# Nanobody variants against a bacterial SinR family protein

Target, a SinR family protein: MSKIFLITYDLKEPGQDYSDLYEAIKGLGDWQHPLESVWMVKVNDFIVAQNIYDTLRPQIDENDLLFIVDITDRNRQGWLSKTVWTWLNKE

Starting binder, a nanobody (VHH): EVQLVESGGGLVQPGGSLRLSCAASGRSISTLPIAWYRQAPGKGRELVAGIPNEDNINYADSVKGRFTISRDNAKNTLYLQMNSLRPEDTAVYYCAATSLLVLRPDGSPPRGKEYWGQGTLVTVSS

Co-folded model of the target and the binder:
């Protein structure tokens, strides 16, 4: 019933307030922030990366980088907290 | 706030056709990801067809080639044309829309919201 998207960025403007970006990510759905520049969100299963991109793109500057990928049911591995892994494996 | 009202369900014989409608009000559906779900007796809801945007329409494998999702922005209405119906298509069909960023009344940071209709029953039986 849901998809999991990985959201990653490279924010180029030191000292700029990116709080609007962070709140927009949290607003997408149930979320985790396992790495400084990497978030994971759960959204409805008819949502695609373009929808998330269109929501987040206005919150960053022209020089910033943003990448979004559907990681639902993909082979995944990493060294992350148990809380994140429990969240990833919960339906 | 978006309100969704489904209609067009009914009893139909196997091989028959129905067209479902979902009338939306409150906001234009032209800018919202919108979809049809269904729930058969004793099962969870499943995605049938979705319009996340005009370039990415998708269908469940079980309905590909038989069902067509479309919308009429002037009427703010989502449609599902169901052809070659089978007994397995018997379910309550729900219209769903998602606003990925919604202002909250108390001034809190915006967040996404899901909108669901009350459903329309489709029964495929001899």
């Amino acid at each position: 019933m849901s998809k999991i998207f990985l959201i990653t960025y490279d924010l180029k403007e030191p000292g700029q307030d990116y709080s609007d970006l962070y709140e927009a990510i949290k607003g997408l759905g149930d979320w985790q922030h396992p790495l400084e520049s990497v978030w994971m969100v759960k959204v409805n299963d008819f949502i695609v990366a373009q929808n998330i991109y269109d929501t987040l793109r206005p919150q960053i500057d022209e020089n910033d980088l943003l990448f979004i990928v559907d990681i639902t049911d993909r082979n995944r591995q990493g060294w992350l907290s148990k809380t994140v892994w429990t969240w990833l494996n919960k339906e | 706030e978006v309100q969704l009202v489904e209609s067009g369900g009914g009893l139909v014989q196997p091989g028959g056709s129905l067209r479902l409608s979902c009338a939306a009000s409150g906001r234009s559906i032209s800018t919202l990801p919108i979809a049809w779900y269904r729930q058969a007796p004793g099962k969870g809801r499943e995605l049938v067809a979705g319009i996340p945007n005009e370039d990415n329409i998708n269908y469940a494998d079980s309905v590909k080639g038989r069902f067509t999702i479309s919308r009429d922005n002037a009427k703010n209405t989502l449609y599902l044309q169901m052809n070659s119906l089978r007994p397995e298509d018997t379910a309550v069909y729900y219209c769903a829309a998602t606003s990925l960023l919604v202002l909250r009344p108390d001034g809190s940071p915006p967040r996404g919201k899901e909108y669901w209709g009350q459903g329309t029953l489709v029964t495929v039986s001899s």

The site centres on a target loop running from Asn44 to Val48. The binder's CDR1 and framework surround target Phe46, CDR2 meets target Val48 and Asn51, and CDR3 stretches from target Asn44 to the helix carrying Glu23, Gly27 and Leu28. Numbering is sequential along each chain and follows no antibody scheme.

Every structure and every verdict on binding here comes from prediction, not measurement. Each trial edits the template, the best design so far, and is judged against it.

## 1. Pro33→Gly

Here Pro33→Gly is examined, and predicted binding is diminished by it. In the template, this CDR1 proline rests against target Phe46 and Ile47. The variant cannot be placed reliably on the target, but glycine probably costs both nonpolar surface and loop stiffness.

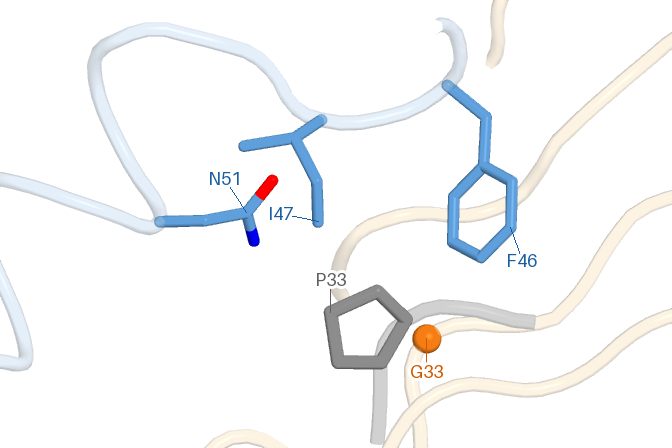
Pro33→Gly, with the old side chain in gray, the new residue in orange, and target Phe46, Ile47 and Asn51 in blue. Each close-up shows one of several predicted models, with close polar atoms joined by dashes; the discussion ignores those that don't recur across predictions.

## 2. Pro33→Lys

Another change is made at this position: Pro33→Lys. The predicted outcome is a decline, with no dependable model of the complex. Lysine brings a flexible, charged side chain to target Phe46 and Ile47, which plausibly suits them less than proline's compact ring.

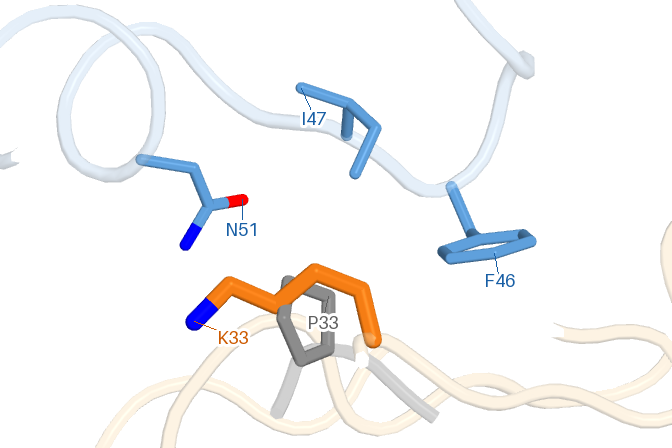
Pro33→Lys beside target Phe46, Ile47 and Asn51.

## 3. Asn58→Ile and Pro109→Leu

With Asn58→Ile and Pro109→Leu, the modelled complex seems about as tightly bound. In CDR2, isoleucine leans on target Phe46, which asparagine only grazes. In CDR3, leucine trades proline's contact with target Glu23 for Asp20 and Ala24, while binder Arg111 gains a hydrogen bond to the backbone of target Lys26. The new contacts bring no net benefit, and neither edit is kept.

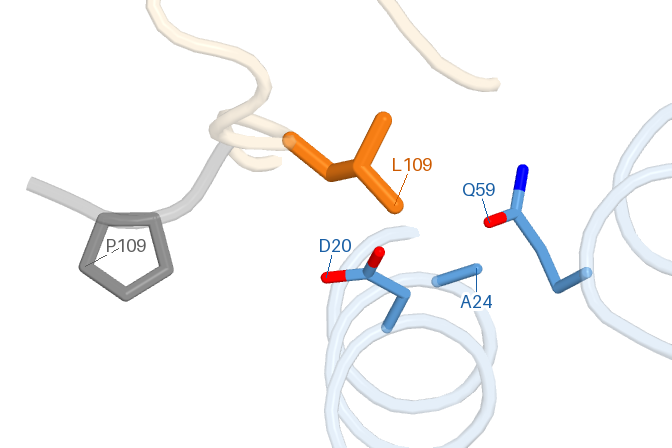
Pro109→Leu near target Asp20, Ala24 and Gln59, with the old binder laid onto the new pose.

## 4. Ile34→Trp

Once Ile34→Trp is introduced, the binder is predicted to bind more loosely. This CDR1 isoleucine hardly reaches target Phe46, so lost contact explains little. The variant's pose is uncertain; a bulky indole may disturb the nanobody's own packing.

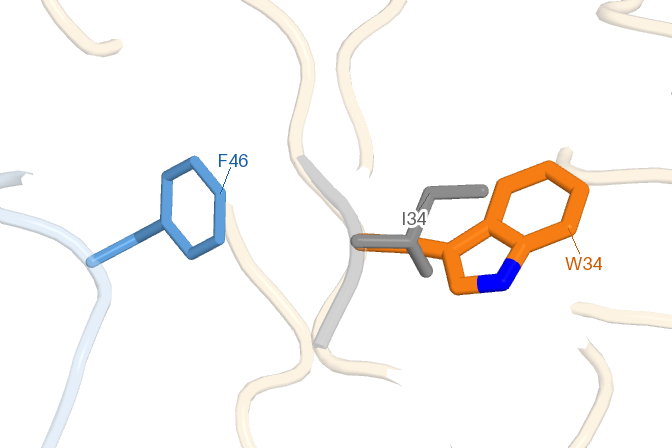
Ile34→Trp with target Phe46.

## 5. Pro52→Trp and Glu114→Tyr

Here Pro52→Trp and Glu114→Tyr are examined together, and they diminish predicted binding. Pro52 in CDR2 touches target Val48, and its backbone hydrogen-bonds to target Asn51. Glu114 in CDR3 hydrogen-bonds to target Asn44. An aromatic ring could upset either arrangement, but no trustworthy pose emerges and the two effects cannot be separated.

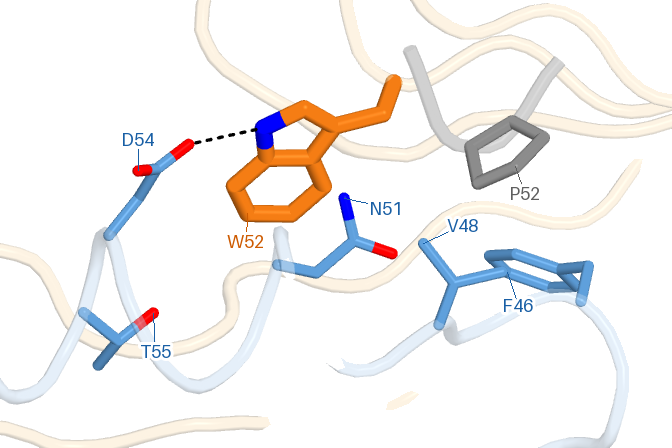
Pro52→Trp among target Phe46, Val48, Asn51, Asp54 and Thr55.

## 6. Glu114→Trp

A single change is made to the binder: Glu114→Trp. The outcome is a decline in computed binding, with the geometry unresolved. Glutamate lies against target Asn44 and can accept a hydrogen bond from its amide. Tryptophan's side chain cannot play that role, which may explain the loss.

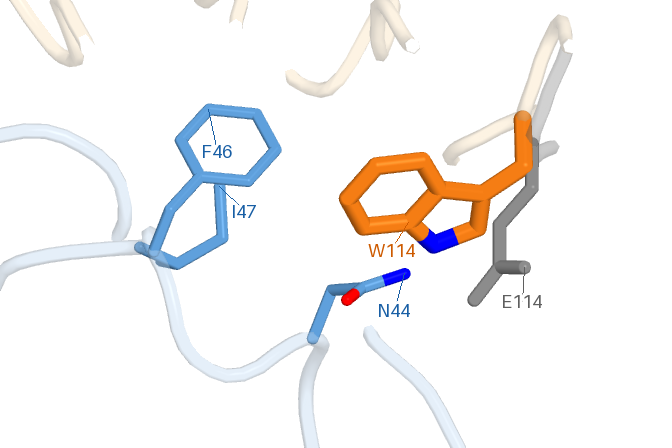
Glu114→Trp beside target Asn44, Phe46 and Ile47.

## 7. Pro52→Leu and Gly112→Ser

With Pro52→Leu and Gly112→Ser, the predicted complex seems more loosely bound, and its arrangement is unclear. Both binder positions make backbone hydrogen bonds in the template, Pro52 to target Asn51 and Gly112, in CDR3, to target Gly27. Replacing proline or glycine alters backbone preferences, so this trial alone cannot assign the loss.

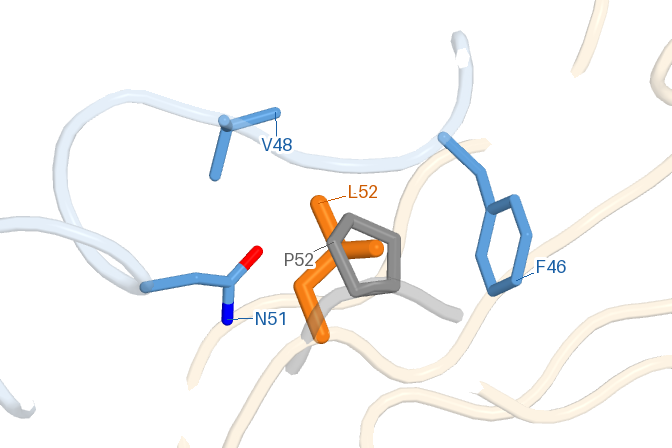
Pro52→Leu near target Phe46, Val48 and Asn51.

## 8. Thr98→Gly and Pro109→Tyr

Once Thr98→Gly and Pro109→Tyr enter CDR3, the binder is expected to hold the target more loosely. The threonine originally touches target Ile47, and the proline target Glu23. Losing both may slacken the loop, though without a reliable pose this remains conjecture.

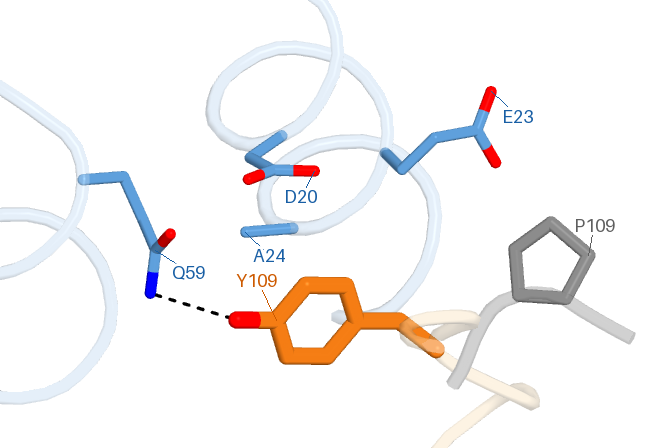
Pro109→Tyr near target Asp20, Glu23, Ala24 and Gln59.

## 9. Ala35→Trp

Here Ala35→Trp is examined, and modelled binding is weakened by it. The methyl group of this CDR1 alanine sits directly against target Phe46. The variant finds no convincing placement, perhaps because tryptophan fills the space that the target's ring needs.

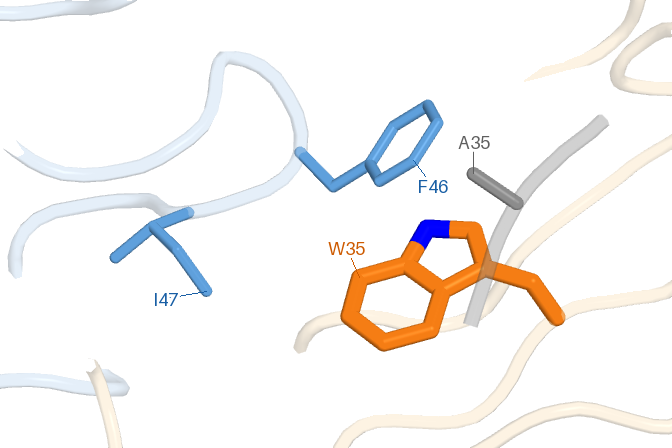
Ala35→Trp beside target Phe46 and Ile47.

## 10. Ala96→Val

A change is made at the base of CDR3: Ala96→Val. The predicted outcome is essentially no change. Valine makes fuller contact with target Phe46, which alanine only brushes. There seems to be room for the extra bulk but little reward, and the starting design remains the template.

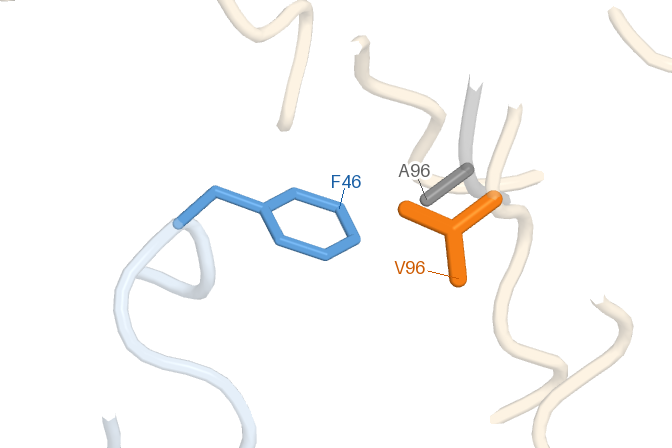
Ala96→Val with target Phe46.

## 11. Leu103→Lys

With Leu103→Lys, the modelled complex seems more tightly bound. Neither side chain at this CDR3 position keeps a consistent contact with the target, so the contacts do not explain the gain. A positive charge may complement the acidic target from a distance. Lys103 joins the template.

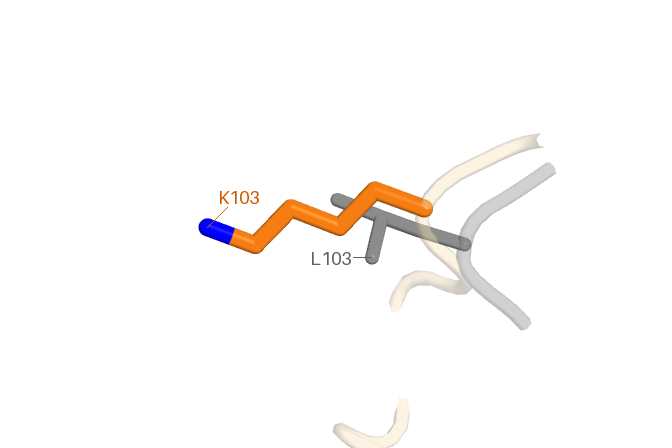
Leu103→Lys, with no target residue close enough to be drawn.

## 12. Leu100→Thr and Gly112→Gln

Once Leu100→Thr and Gly112→Gln are made in CDR3, the binder is predicted to bind more loosely, with no well-defined pose. Its Leu100 nestles among target Leu28, Ile47 and Asn51, where threonine would offer less nonpolar surface. Glutamine might also strain the backbone bond to target Gly27. Either edit could be responsible.

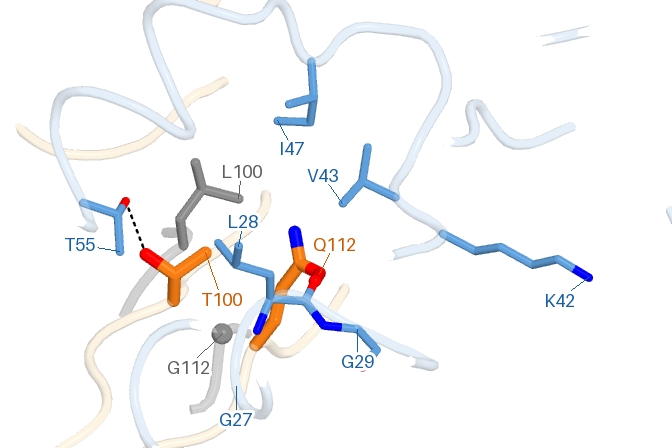
Leu100→Thr and Gly112→Gln amid target residues including Gly27, Leu28, Ile47 and Thr55.

## 13. Leu100→Phe

Here Leu100→Phe is examined, and predicted binding is about unaffected. The ring retains contact with target Leu28 and Ile47 and exchanges Asn51 for Thr55. One hydrophobic side chain apparently stands in for another, and the template keeps leucine.

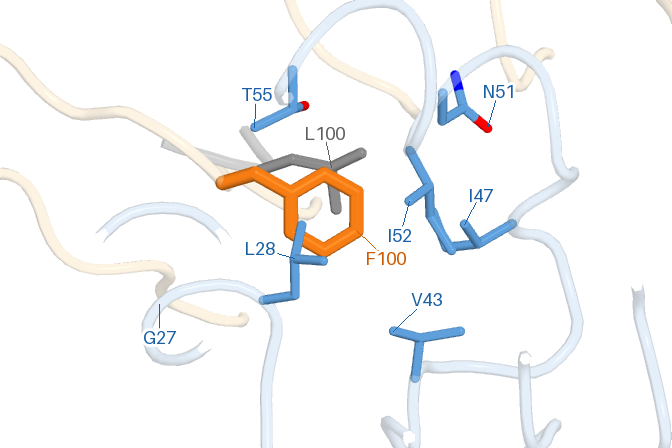
Leu100→Phe amid target residues including Leu28, Ile47, Asn51 and Thr55.

## 14. Pro52→Met

A change is made to CDR2: Pro52→Met. The outcome is a steep decline in predicted binding, and the complex cannot be modelled with confidence. This edit isolates position 52, suggesting that proline's ring shapes the backbone for its hydrogen bond to target Asn51 while fitting against target Val48.

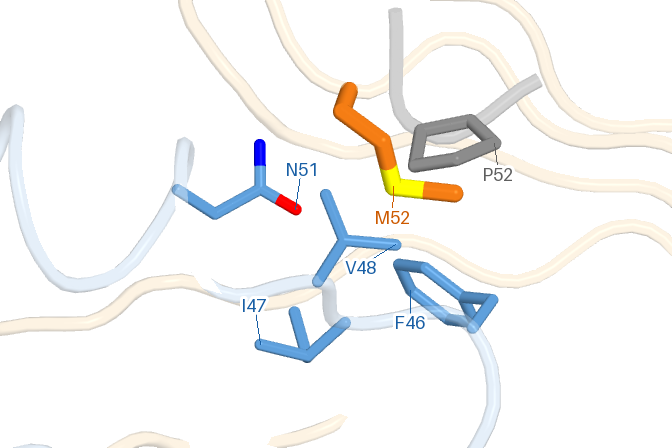
Pro52→Met beside target Phe46, Ile47, Val48 and Asn51.

## 15. Leu101→Pro

With Leu101→Pro, the computed complex seems more tightly bound. This CDR3 leucine touches target Ala24 and Thr55; proline keeps both and adds Gly27 and Leu28. Binder Lys103 now forms a salt bridge with target Asp20, binder Pro110 takes over target Glu23 from Pro109, and binder Leu100 lets go of target Leu28. Proline plausibly holds the loop in a shape that fits the target helix. Pro101 is carried forward.

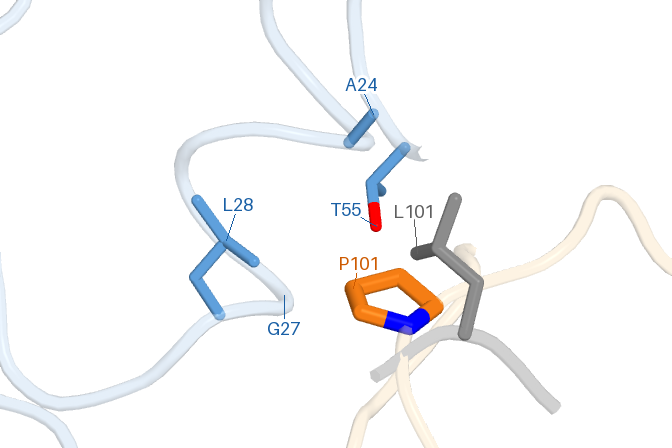
Leu101→Pro with target Ala24, Gly27, Leu28 and Thr55.

## 16. Pro52→Val and Thr98→Phe

Once Pro52→Val and Thr98→Phe are introduced, the binder is predicted to bind far more loosely, and its placement is uncertain. Phenylalanine replaces a threonine that now hydrogen-bonds to target Asn44 as well as touching Ile47. Losing the proline beside target Val48 could be enough, given trial 14, but neither edit is isolated here.

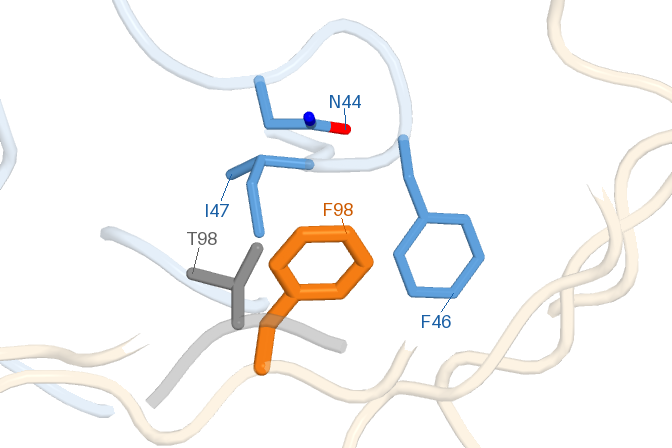
Thr98→Phe near target Asn44, Phe46 and Ile47.

## 17. Pro109→Ile and Gly112→Ser

Here Pro109→Ile and Gly112→Ser are examined, and predicted binding is greatly enhanced. Where proline only skims target Glu23, isoleucine lies across Asp20, Glu23 and Ala24, and binder Pro110 gives up its contact there. Serine preserves the backbone hydrogen bond with target Gly27 and also reaches Leu28. Together they appear to cover the helix more fully, though neither can take sole credit. Both enter the template, and the result hints that Pro52→Leu is the liability in trial 7.

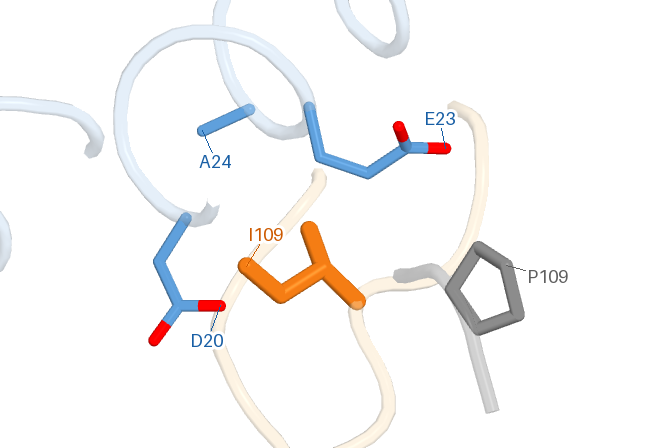
Pro109→Ile with target Asp20, Glu23 and Ala24, the old binder laid onto the new pose.

## 18. Leu100→Tyr

A change is made to CDR3: Leu100→Tyr. The predicted outcome is a large decline. Leucine now rests on target Asn51, whereas tyrosine meets target Leu28 and Ile47, and binder Pro101 loses its hold on Leu28. Since phenylalanine is tolerated in trial 13, the cost may lie in burying a hydroxyl, or in a ring crowding the since-altered loop.

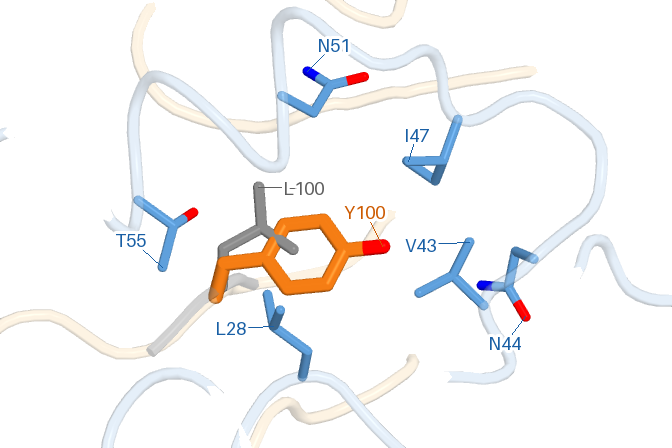
Leu100→Tyr amid target residues including Leu28, Ile47, Asn51 and Thr55.

## 19. Thr98→Arg

With Thr98→Arg, the modelled complex seems about as tightly bound. Like threonine, arginine hydrogen-bonds to target Asn44. It also bonds to the backbone of target Leu28 and lies along Val43 and Ile47. Binder Glu114, however, loses its hydrogen bond to target Asn44, possibly cancelling the gain. The template keeps Thr98.

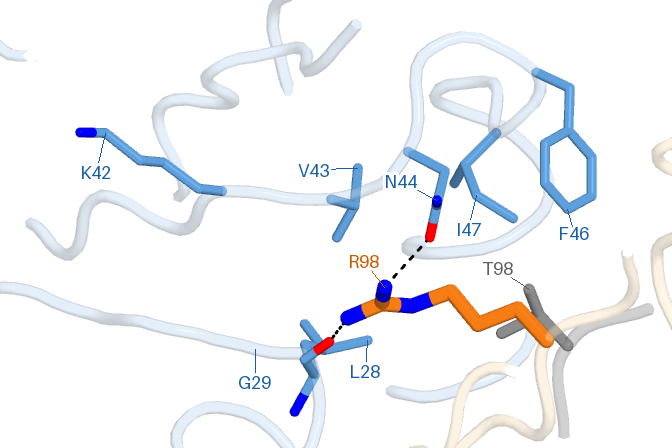
Thr98→Arg amid target residues including Leu28, Val43, Asn44 and Ile47.

## The best design and what the target favors

The best design carries Leu101→Pro, Leu103→Lys, Pro109→Ile and Gly112→Ser, all in CDR3. It is predicted to bind far better than the start, with a confidently modelled interface.

Its sequence: EVQLVESGGGLVQPGGSLRLSCAASGRSISTLPIAWYRQAPGKGRELVAGIPNEDNINYADSVKGRFTISRDNAKNTLYLQMNSLRPEDTAVYYCAATSLPVKRPDGSIPRSKEYWGQGTLVTVSS

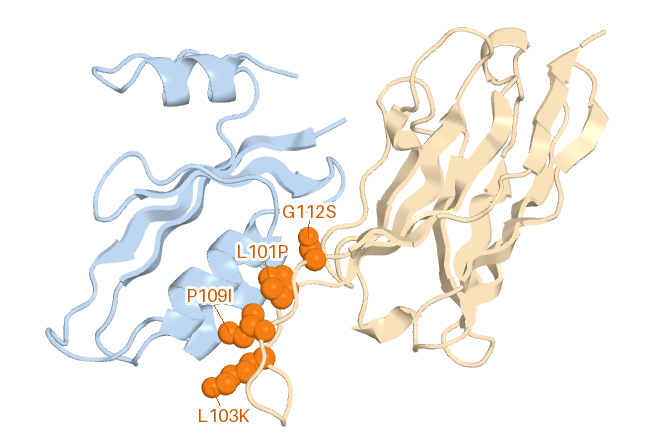
The whole final complex, with the target pale blue, the binder pale orange and the side chains that differ from the start as orange spheres.

Around the target loop, the predictions favor compact residues. Binder Pro33 and Ala35 cradle target Phe46 with framework Tyr37 and Leu47, and Tyr37 also hydrogen-bonds to target Asp45. Binder Pro52 and Asn56 cover target Val48, while the polar binder residues Thr98 and Glu114 hydrogen-bond to target Asn44.

Along the target helix, they favor a close-fitting CDR3: proline at 101, a positive charge at 103 facing target Asp20, and branched, nonpolar isoleucine at 109 paired with a small serine at 112 that keeps the backbone bond to target Gly27. Leucine remains a suitable choice at binder position 100.

They disfavor replacing binder Pro33 or Pro52, putting tryptophan at 34, 35 or 114, and putting tyrosine at 100. Extra contact alone, as with binder Val96 or Arg98, brings no predicted gain. The predictions reward leaving the fit around target Phe46 intact while matching CDR3 to the helix in shape and charge.